Scientist: A phenylalanine sits on one of the target's helices, its aromatic ring among alanines, a serine and an isoleucine. The protein is an HTH (helix-turn-helix) domain-containing protein from Lachnospiraceae, and the binder is a 68-residue minibinder.

The target sequence is: MDDLRNILPTGKSNAISARELAAKIGVSDRVLRDIVTEDRVKGIVICSSSAGYYLPANKDEIREFCNFMEKRAKHSFIAIQSALRALGEVEGQQTFIP

The starting binder is: MPESKEERFARVFRALYREFAPIIRGGEDLPEELAEVLLRIAEENGVSLEEAKEVAQKVLLRIYIEIS

In silico complex, binder last:
């Protein structure tokens, strides 16, 4: 299968949903995710938003995507830190509960 | 030969990435499992939890770029 550069729309406003893209190329959502990952490893900049996938129209869209991913990674890290605190409390409670 | 800071960072990065990636790709209840992995990897690799957290932030960014 060739990469997604010839299939994806250009520009954030033209994003294609994962469901529509998977149907268009005849694969499952999981297989589509693998294809997107492989293309990104090859160096193709594939952006995403809540509306789906797109190729960046300009440098500002690339920056927007990077900021979006940084925000998601930051929120995940914050959740991990909260879980670390909760795990410490659960272990302490188990120690005191026969 | 003594391990440099960059070599230690790379070693911890690979260890965290190897375990974080399938958990995050799986899309299940993530934060507790990721936290347990983080604690274990820090201990196994002889790094402080704070150093492991710094590496984990970069690992998470890498994974979220890959899956988005």
């Amino acid at each position: 299968m060739d990469d997604l550069r010839n299939i994806l729309p250009t520009g954030k406003s033209n994003a294609i949903s994962a469901r529509e893209l998977a149907a268009k190329i005849g694969v499952s959502d999981r297989v589509l995710r693998d294809i997107v990952t492989e293309d990104r490893v090859k160096g193709i900049v594939i952006c995403s938003s809540s509306a789906g996938y797109y190729l960046p129209a300009n440098k500002d869209e690339i920056r927007e995507f990077c900021n979006f991913m940084e925000k998601r990674a930051k929120h995940s890290f914050i959740a991990i830190q909260s879980a670390l605190r909760a795990l410490g409390e659960v272990e302490g409670q188990q120690t005191f509960i026969p | 030969m003594p391990e440099s800071k960059e070599e230690r960072f790379a070693r911890v990065f690979r260890a965290l990435y190897r375990e974080f990636a399938p958990i995050i790709r799986g899309g299940e209840d993530l934060p507790e499992e990721l936290a347990e992995v983080l604690l274990r990897i820090a201990e196994e690799n002889g790094v402080s939890l704070e150093e492991a957290k710094e590496v984990a932030q970069k690992v998470l960014l890498r994974i979220y770029i890959e899956i988005s």

Colleague: All the structures and binding effects here are predicted by a model, and none is an experimental finding. Each variant is compared with the baseline, the best design so far.

Scientist: What happens on changing isoleucine 67 to glutamine, in the binder's third helix?

Colleague: The starting design has no reliable pose, so Ile67 has no known partners. Predicted affinity stays about level. The pose is still uncertain with this polar side chain, and the baseline stands.

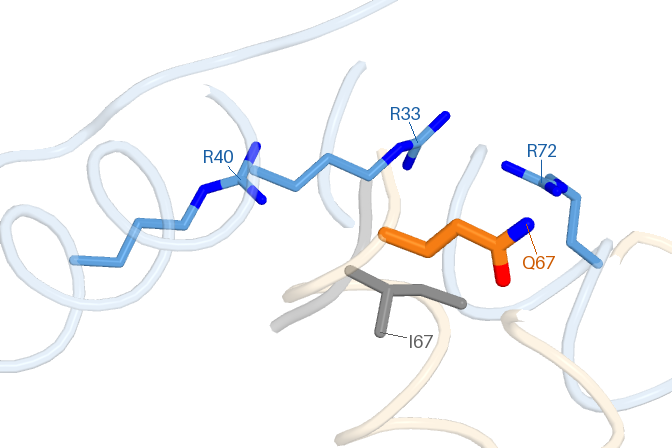
Isoleucine 67 to glutamine, with the old side chain gray, the new one orange, and target Arg33, Arg40 and Arg72 blue. The close-ups each come from a single predicted structure, whose polar contacts are dashed; a bond that most other predictions lack is treated as absent in the text.

Scientist: And alanine 35 to lysine, in the second helix?

Colleague: Ala35 can't be placed against the target either. This mutation is predicted to impair binding. The variant also lacks a dependable pose, so no contact explains the drop.

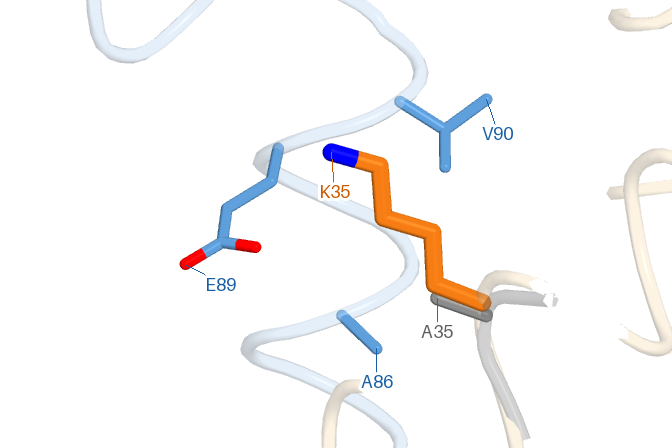
Alanine 35 to lysine, overlaid, with target Ala86, Glu89 and Val90.

Scientist: Next door, what about glutamate 36 to aspartate?

Colleague: Glu36 has no trustworthy contacts, and the variant ranks about the same. It shortens the side chain while keeping the negative charge, and the docking remains unresolved.

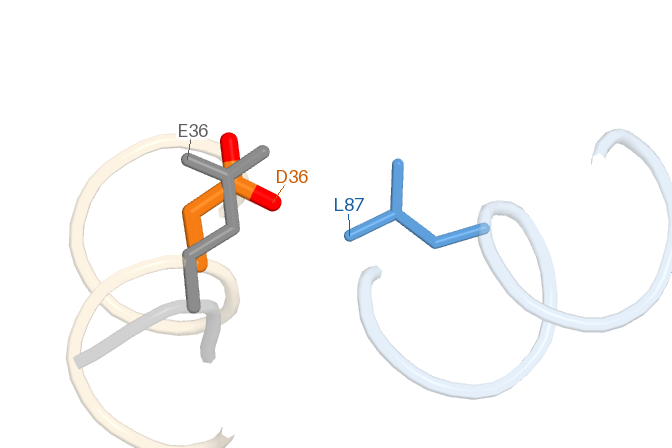
Glutamate 36 to aspartate, with target Leu87.

Scientist: How does leucine 60 to alanine fare, in the third helix?

Colleague: What Leu60 touches is unknown at this stage. The change is computed to be unfavorable. Losing a large nonpolar side chain could weaken packing within the binder or against the target, but without a settled pose that is a guess.

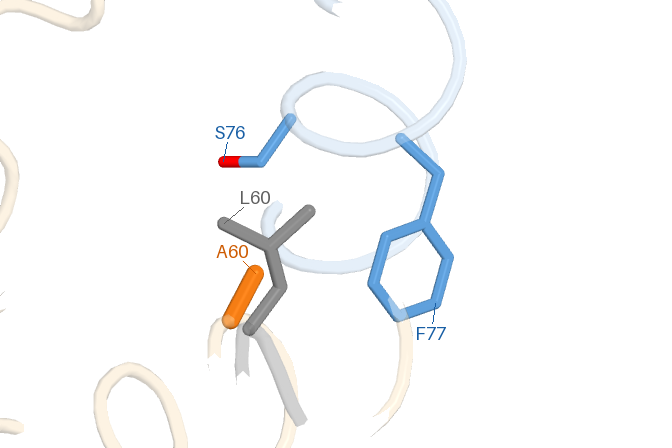
Leucine 60 to alanine, overlaid, with target Ser76 and Phe77.

Scientist: What does glutamate 36 to arginine do?

Colleague: Glu36 still has no assignable partner. With the charge reversed, predicted affinity rises, and this becomes the baseline. The binder now takes a defined position, with Arg36 lying against the target's Leu87. Arginine's long hydrocarbon stem may cover the leucine while its charged tip stays in water, something the shorter glutamate and aspartate would do less well.

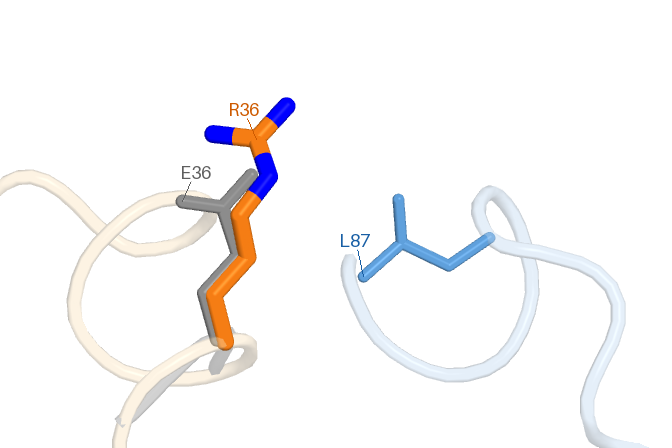
Glutamate 36 to arginine, overlaid, with target Leu87.

Scientist: From there, what about alanine 35 to tyrosine?

Colleague: In this baseline, Ala35 nestles against the target's Ala83 and Leu84. The variant is far less likely to bind, by the model, and no reliable pose remains. The helices probably approach too closely for a ring, which would also fit the earlier setback with lysine.

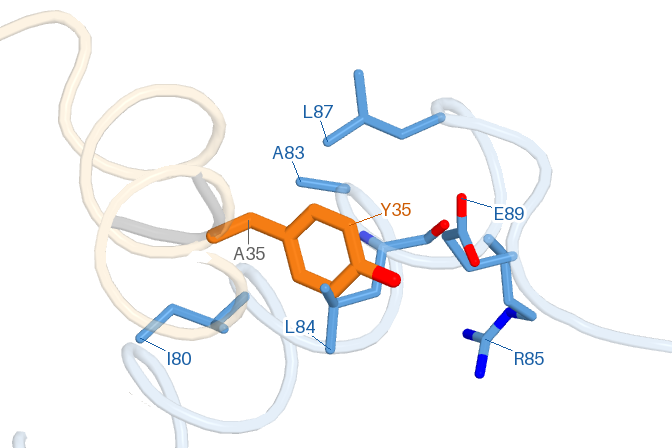
Alanine 35 to tyrosine, overlaid, with target Ile80, Ala83, Leu84 and Leu87 among the residues drawn.

Scientist: And isoleucine 67 to phenylalanine?

Colleague: Ile67 only grazes the target's Arg72. The mutation is predicted to improve binding greatly, and it is carried forward alongside Arg36. Phe67 rests on the target's Arg33 and Thr37 and makes a backbone hydrogen bond to Arg33. The binder's Glu66 also gains contact with target Val41, while its Phe20 leaves target Ile80. The broad ring may anchor the binder's end on this second patch. Glutamine showed no such benefit, though it was tried before Arg36 was present.

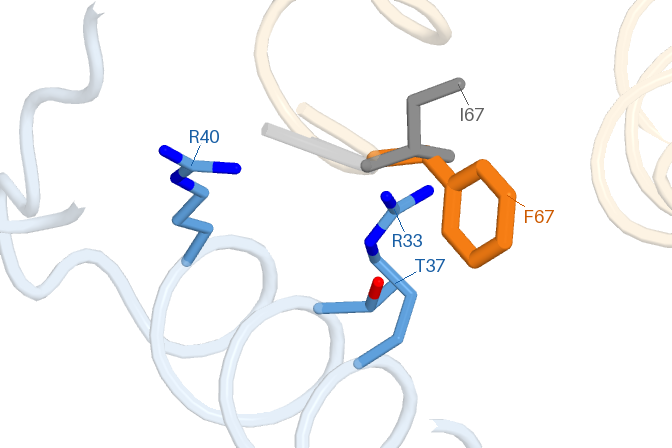
Isoleucine 67 to phenylalanine, overlaid, with target Arg33, Thr37 and Arg40.

Scientist: Close by, what comes of isoleucine 65 to aspartate?

Colleague: Ile65 leans on the target's Met69 and has a backbone hydrogen bond to its Arg40. Predicted affinity falls sharply, and the pose becomes uncertain. A carboxylate pressed against methionine would likely give up its surrounding water for little return, even with an arginine nearby.

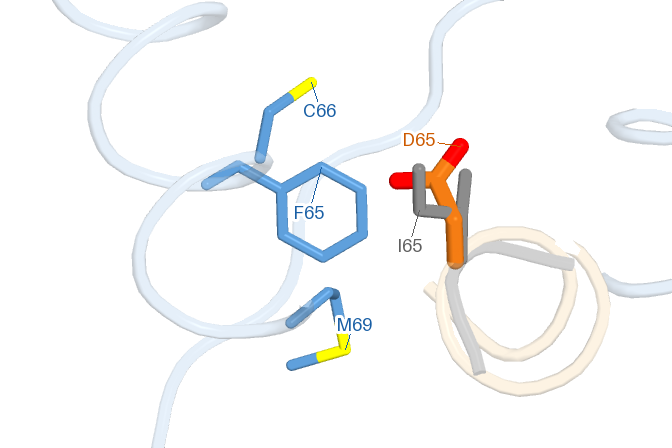
Isoleucine 65 to aspartate, overlaid, with target Phe65, Cys66 and Met69.

Scientist: What about glutamate 32 to leucine, in the second helix?

Colleague: Glu32 just brushes the target's Ala83 and Leu87. The change is computed to be roughly neutral, so glutamate stays. Leu32 does settle on Leu87. At the binder's tip, Ser68 trades a backbone hydrogen bond to target Ser48 and a hydrogen bond to Arg72 for side-chain bonds to Arg40 and Ser48. Position 32 probably lies at the rim, where extra nonpolar contact adds little.

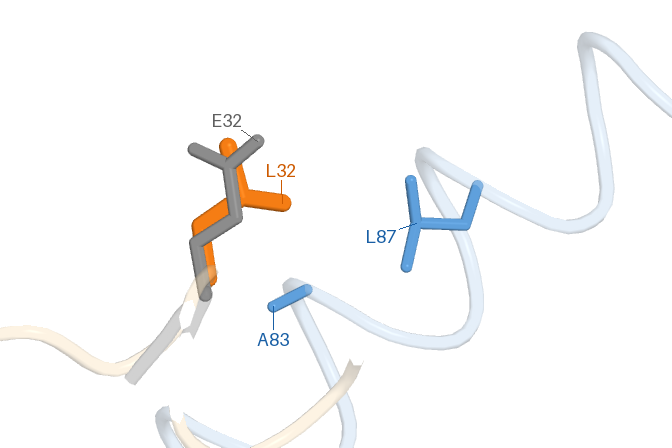
Glutamate 32 to leucine, with target Ala83 and Leu87.

Scientist: And leucine 34 to lysine?

Colleague: Leu34 sits against the target's Ile80. The variant ranks far lower. Lys34 keeps that contact and adds a hydrogen bond to target Ser76, but the binder's Phe67 loses both its packing and its backbone bond with Arg33. The new bond probably can't repay the cost of bringing a charge into a nonpolar spot.

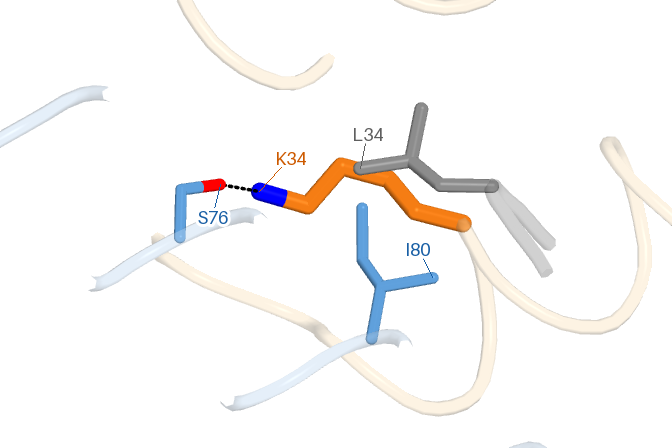
Leucine 34 to lysine, with target Ser76 and Ile80.

Scientist: Back in the third helix, how does glutamate 66 to leucine do?

Colleague: Glu66 touches the target's Val41 and makes backbone hydrogen bonds to Thr37 and Arg40. By the model, this variant is more likely to bind, and it becomes the baseline. Leu66 keeps those contacts and also packs against Arg40. The binder's Tyr64 gains contact with target Met69, though Phe67 stops packing on Arg33 and Ser68 loses a backbone bond to Ser48. Valine and an arginine's stem offer a nonpolar surface, which plausibly suits leucine better than an acid.

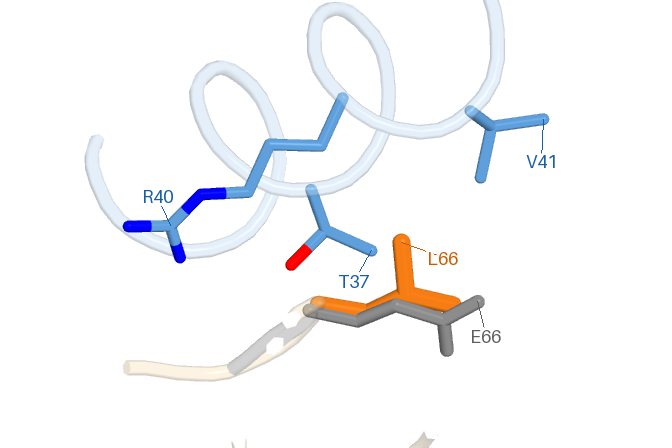
Glutamate 66 to leucine, with target Thr37, Arg40 and Val41.

Scientist: In the first helix, what about phenylalanine 20 to tryptophan?

Colleague: Phe20 is back against the target's Ile80 in this baseline. Predicted affinity hardly moves, so the mutation isn't kept. Trp20 meets the same isoleucine, suggesting that the larger ring has room but finds nothing more to grip.

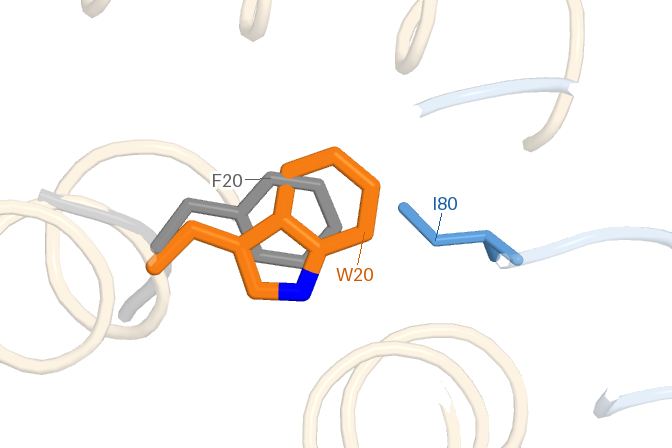
Phenylalanine 20 to tryptophan, with target Ile80.

Scientist: What does isoleucine 65 to methionine do?

Colleague: Ile65 still has its contact with target Met69 and its backbone bond to Arg40. The variant ranks about level, and isoleucine stays. Met65 preserves both and reaches the target's Phe65 and Cys66 as well. Set beside aspartate, this suggests that nonpolar character matters more here than reach.

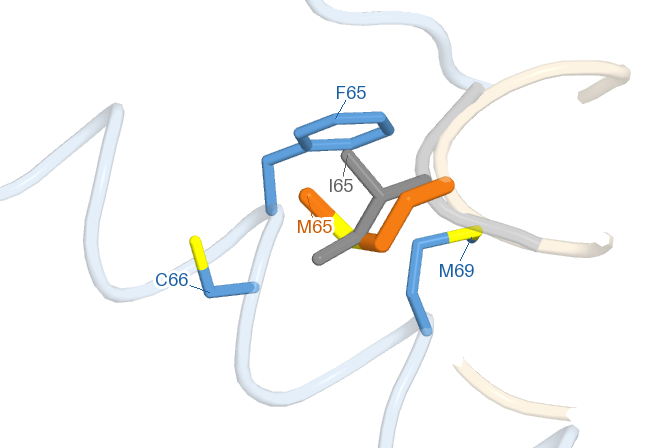
Isoleucine 65 to methionine, with target Phe65, Cys66 and Met69.

Scientist: And leucine 66 to isoleucine?

Colleague: Leu66 lies on the target's Arg40 and Val41, with backbone bonds to Thr37 and Arg40. The swap is predicted to leave binding much as it is, so the baseline holds. Ile66 loses the Thr37 bond but keeps the rest. Either branched shape seems to cover the patch adequately.

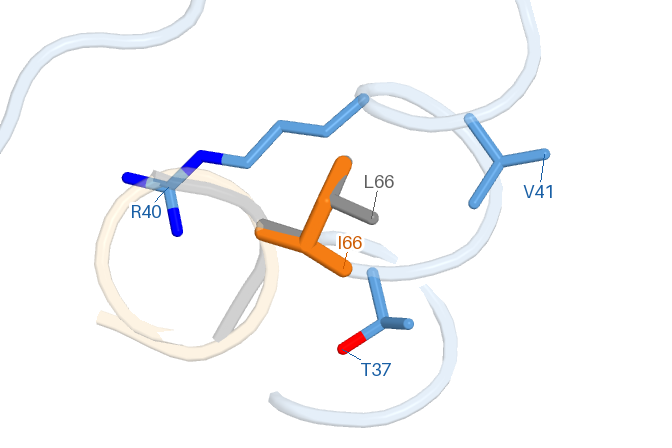
Leucine 66 to isoleucine, with target Thr37, Arg40 and Val41.

Scientist: What about leucine 66 to glutamine?

Colleague: Starting from those same Leu66 contacts, the mutation is computed to be unfavorable. Gln66 retains only the backbone bond to Thr37 and no longer packs on Arg40 or Val41. Both glutamine and glutamate trail leucine, so the difficulty is probably polarity in general, beyond charge alone.

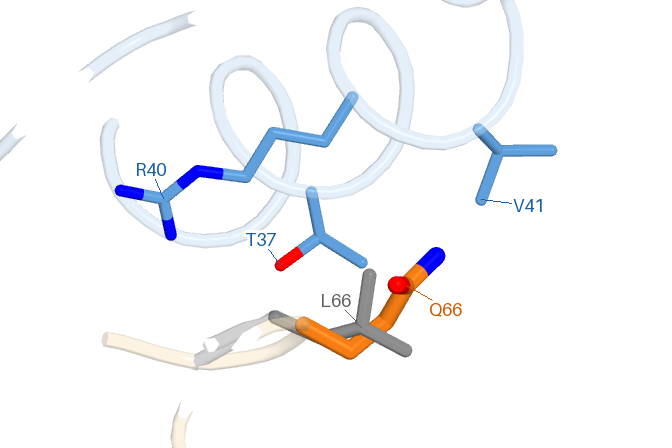
Leucine 66 to glutamine, with target Thr37, Arg40 and Val41.

Scientist: And phenylalanine 20 to valine?

Colleague: Phe20's partner is again the target's Ile80. The variant is about as likely to bind, by the model, and isn't adopted. Val20 makes no lasting contact with the target, and the binder's Leu60 also slips off Ile80. With both larger and smaller side chains tolerated, position 20 appears to contribute little.

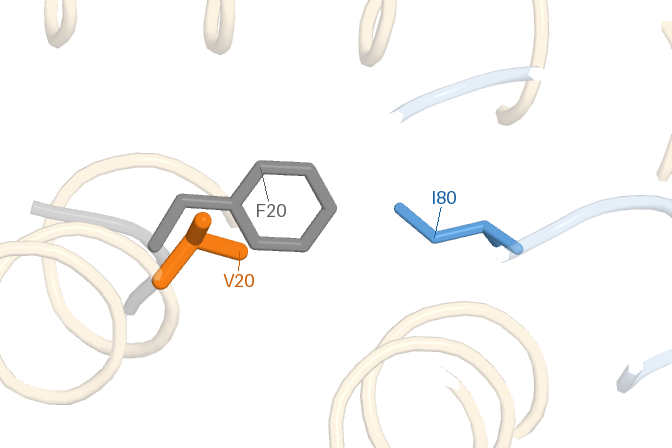
Phenylalanine 20 to valine, with target Ile80.

Scientist: Which design is best overall?

Colleague: The one combining glutamate 36 to arginine, isoleucine 67 to phenylalanine and glutamate 66 to leucine. It ranks far higher than the start, and its predicted interface is confident.

Its sequence is: MPESKEERFARVFRALYREFAPIIRGGEDLPEELARVLLRIAEENGVSLEEAKEVAQKVLLRIYILFS

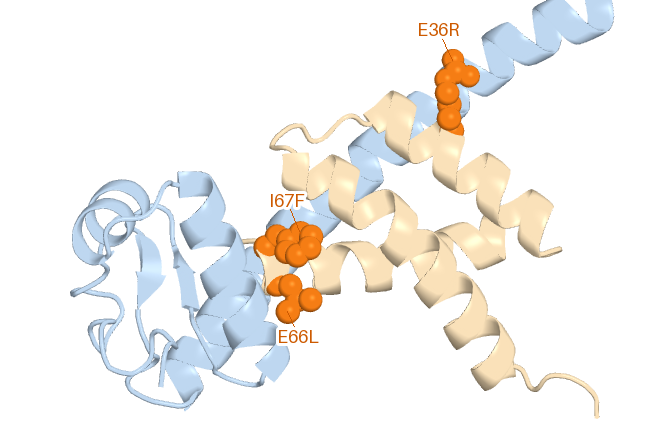
The final complex, with the target pale blue, the binder pale orange and the side chains that differ from the start as orange spheres.

Scientist: So what does this target want from a binder?

Colleague: The predictions favor nonpolar cover on two patches. One runs along the target helix bearing Phe77. There the binder's Leu34 meets Ile80, a small Ala35 fits against Ala83 and Leu84, and the long Arg36 covers Leu87. Leu60 spans Ala73, Ser76, Phe77 and Ile80, which may explain why trimming it is unfavorable. Leu61 and Tyr64 extend the contact to Met69, though neither was varied.

The other patch, around the target's Arg33, Thr37, Arg40 and Val41, holds the binder's end through packing and backbone hydrogen bonds. The model prefers leucine or isoleucine at binder position 66 and phenylalanine at 67, with isoleucine or methionine at 65 against neighboring Met69. Positions 20 and 32 look tolerant. The predictions argue against bulk at 35, lysine at 34, aspartate at 65 and polar side chains at 66, even though the nearby arginines might seem to invite an acid.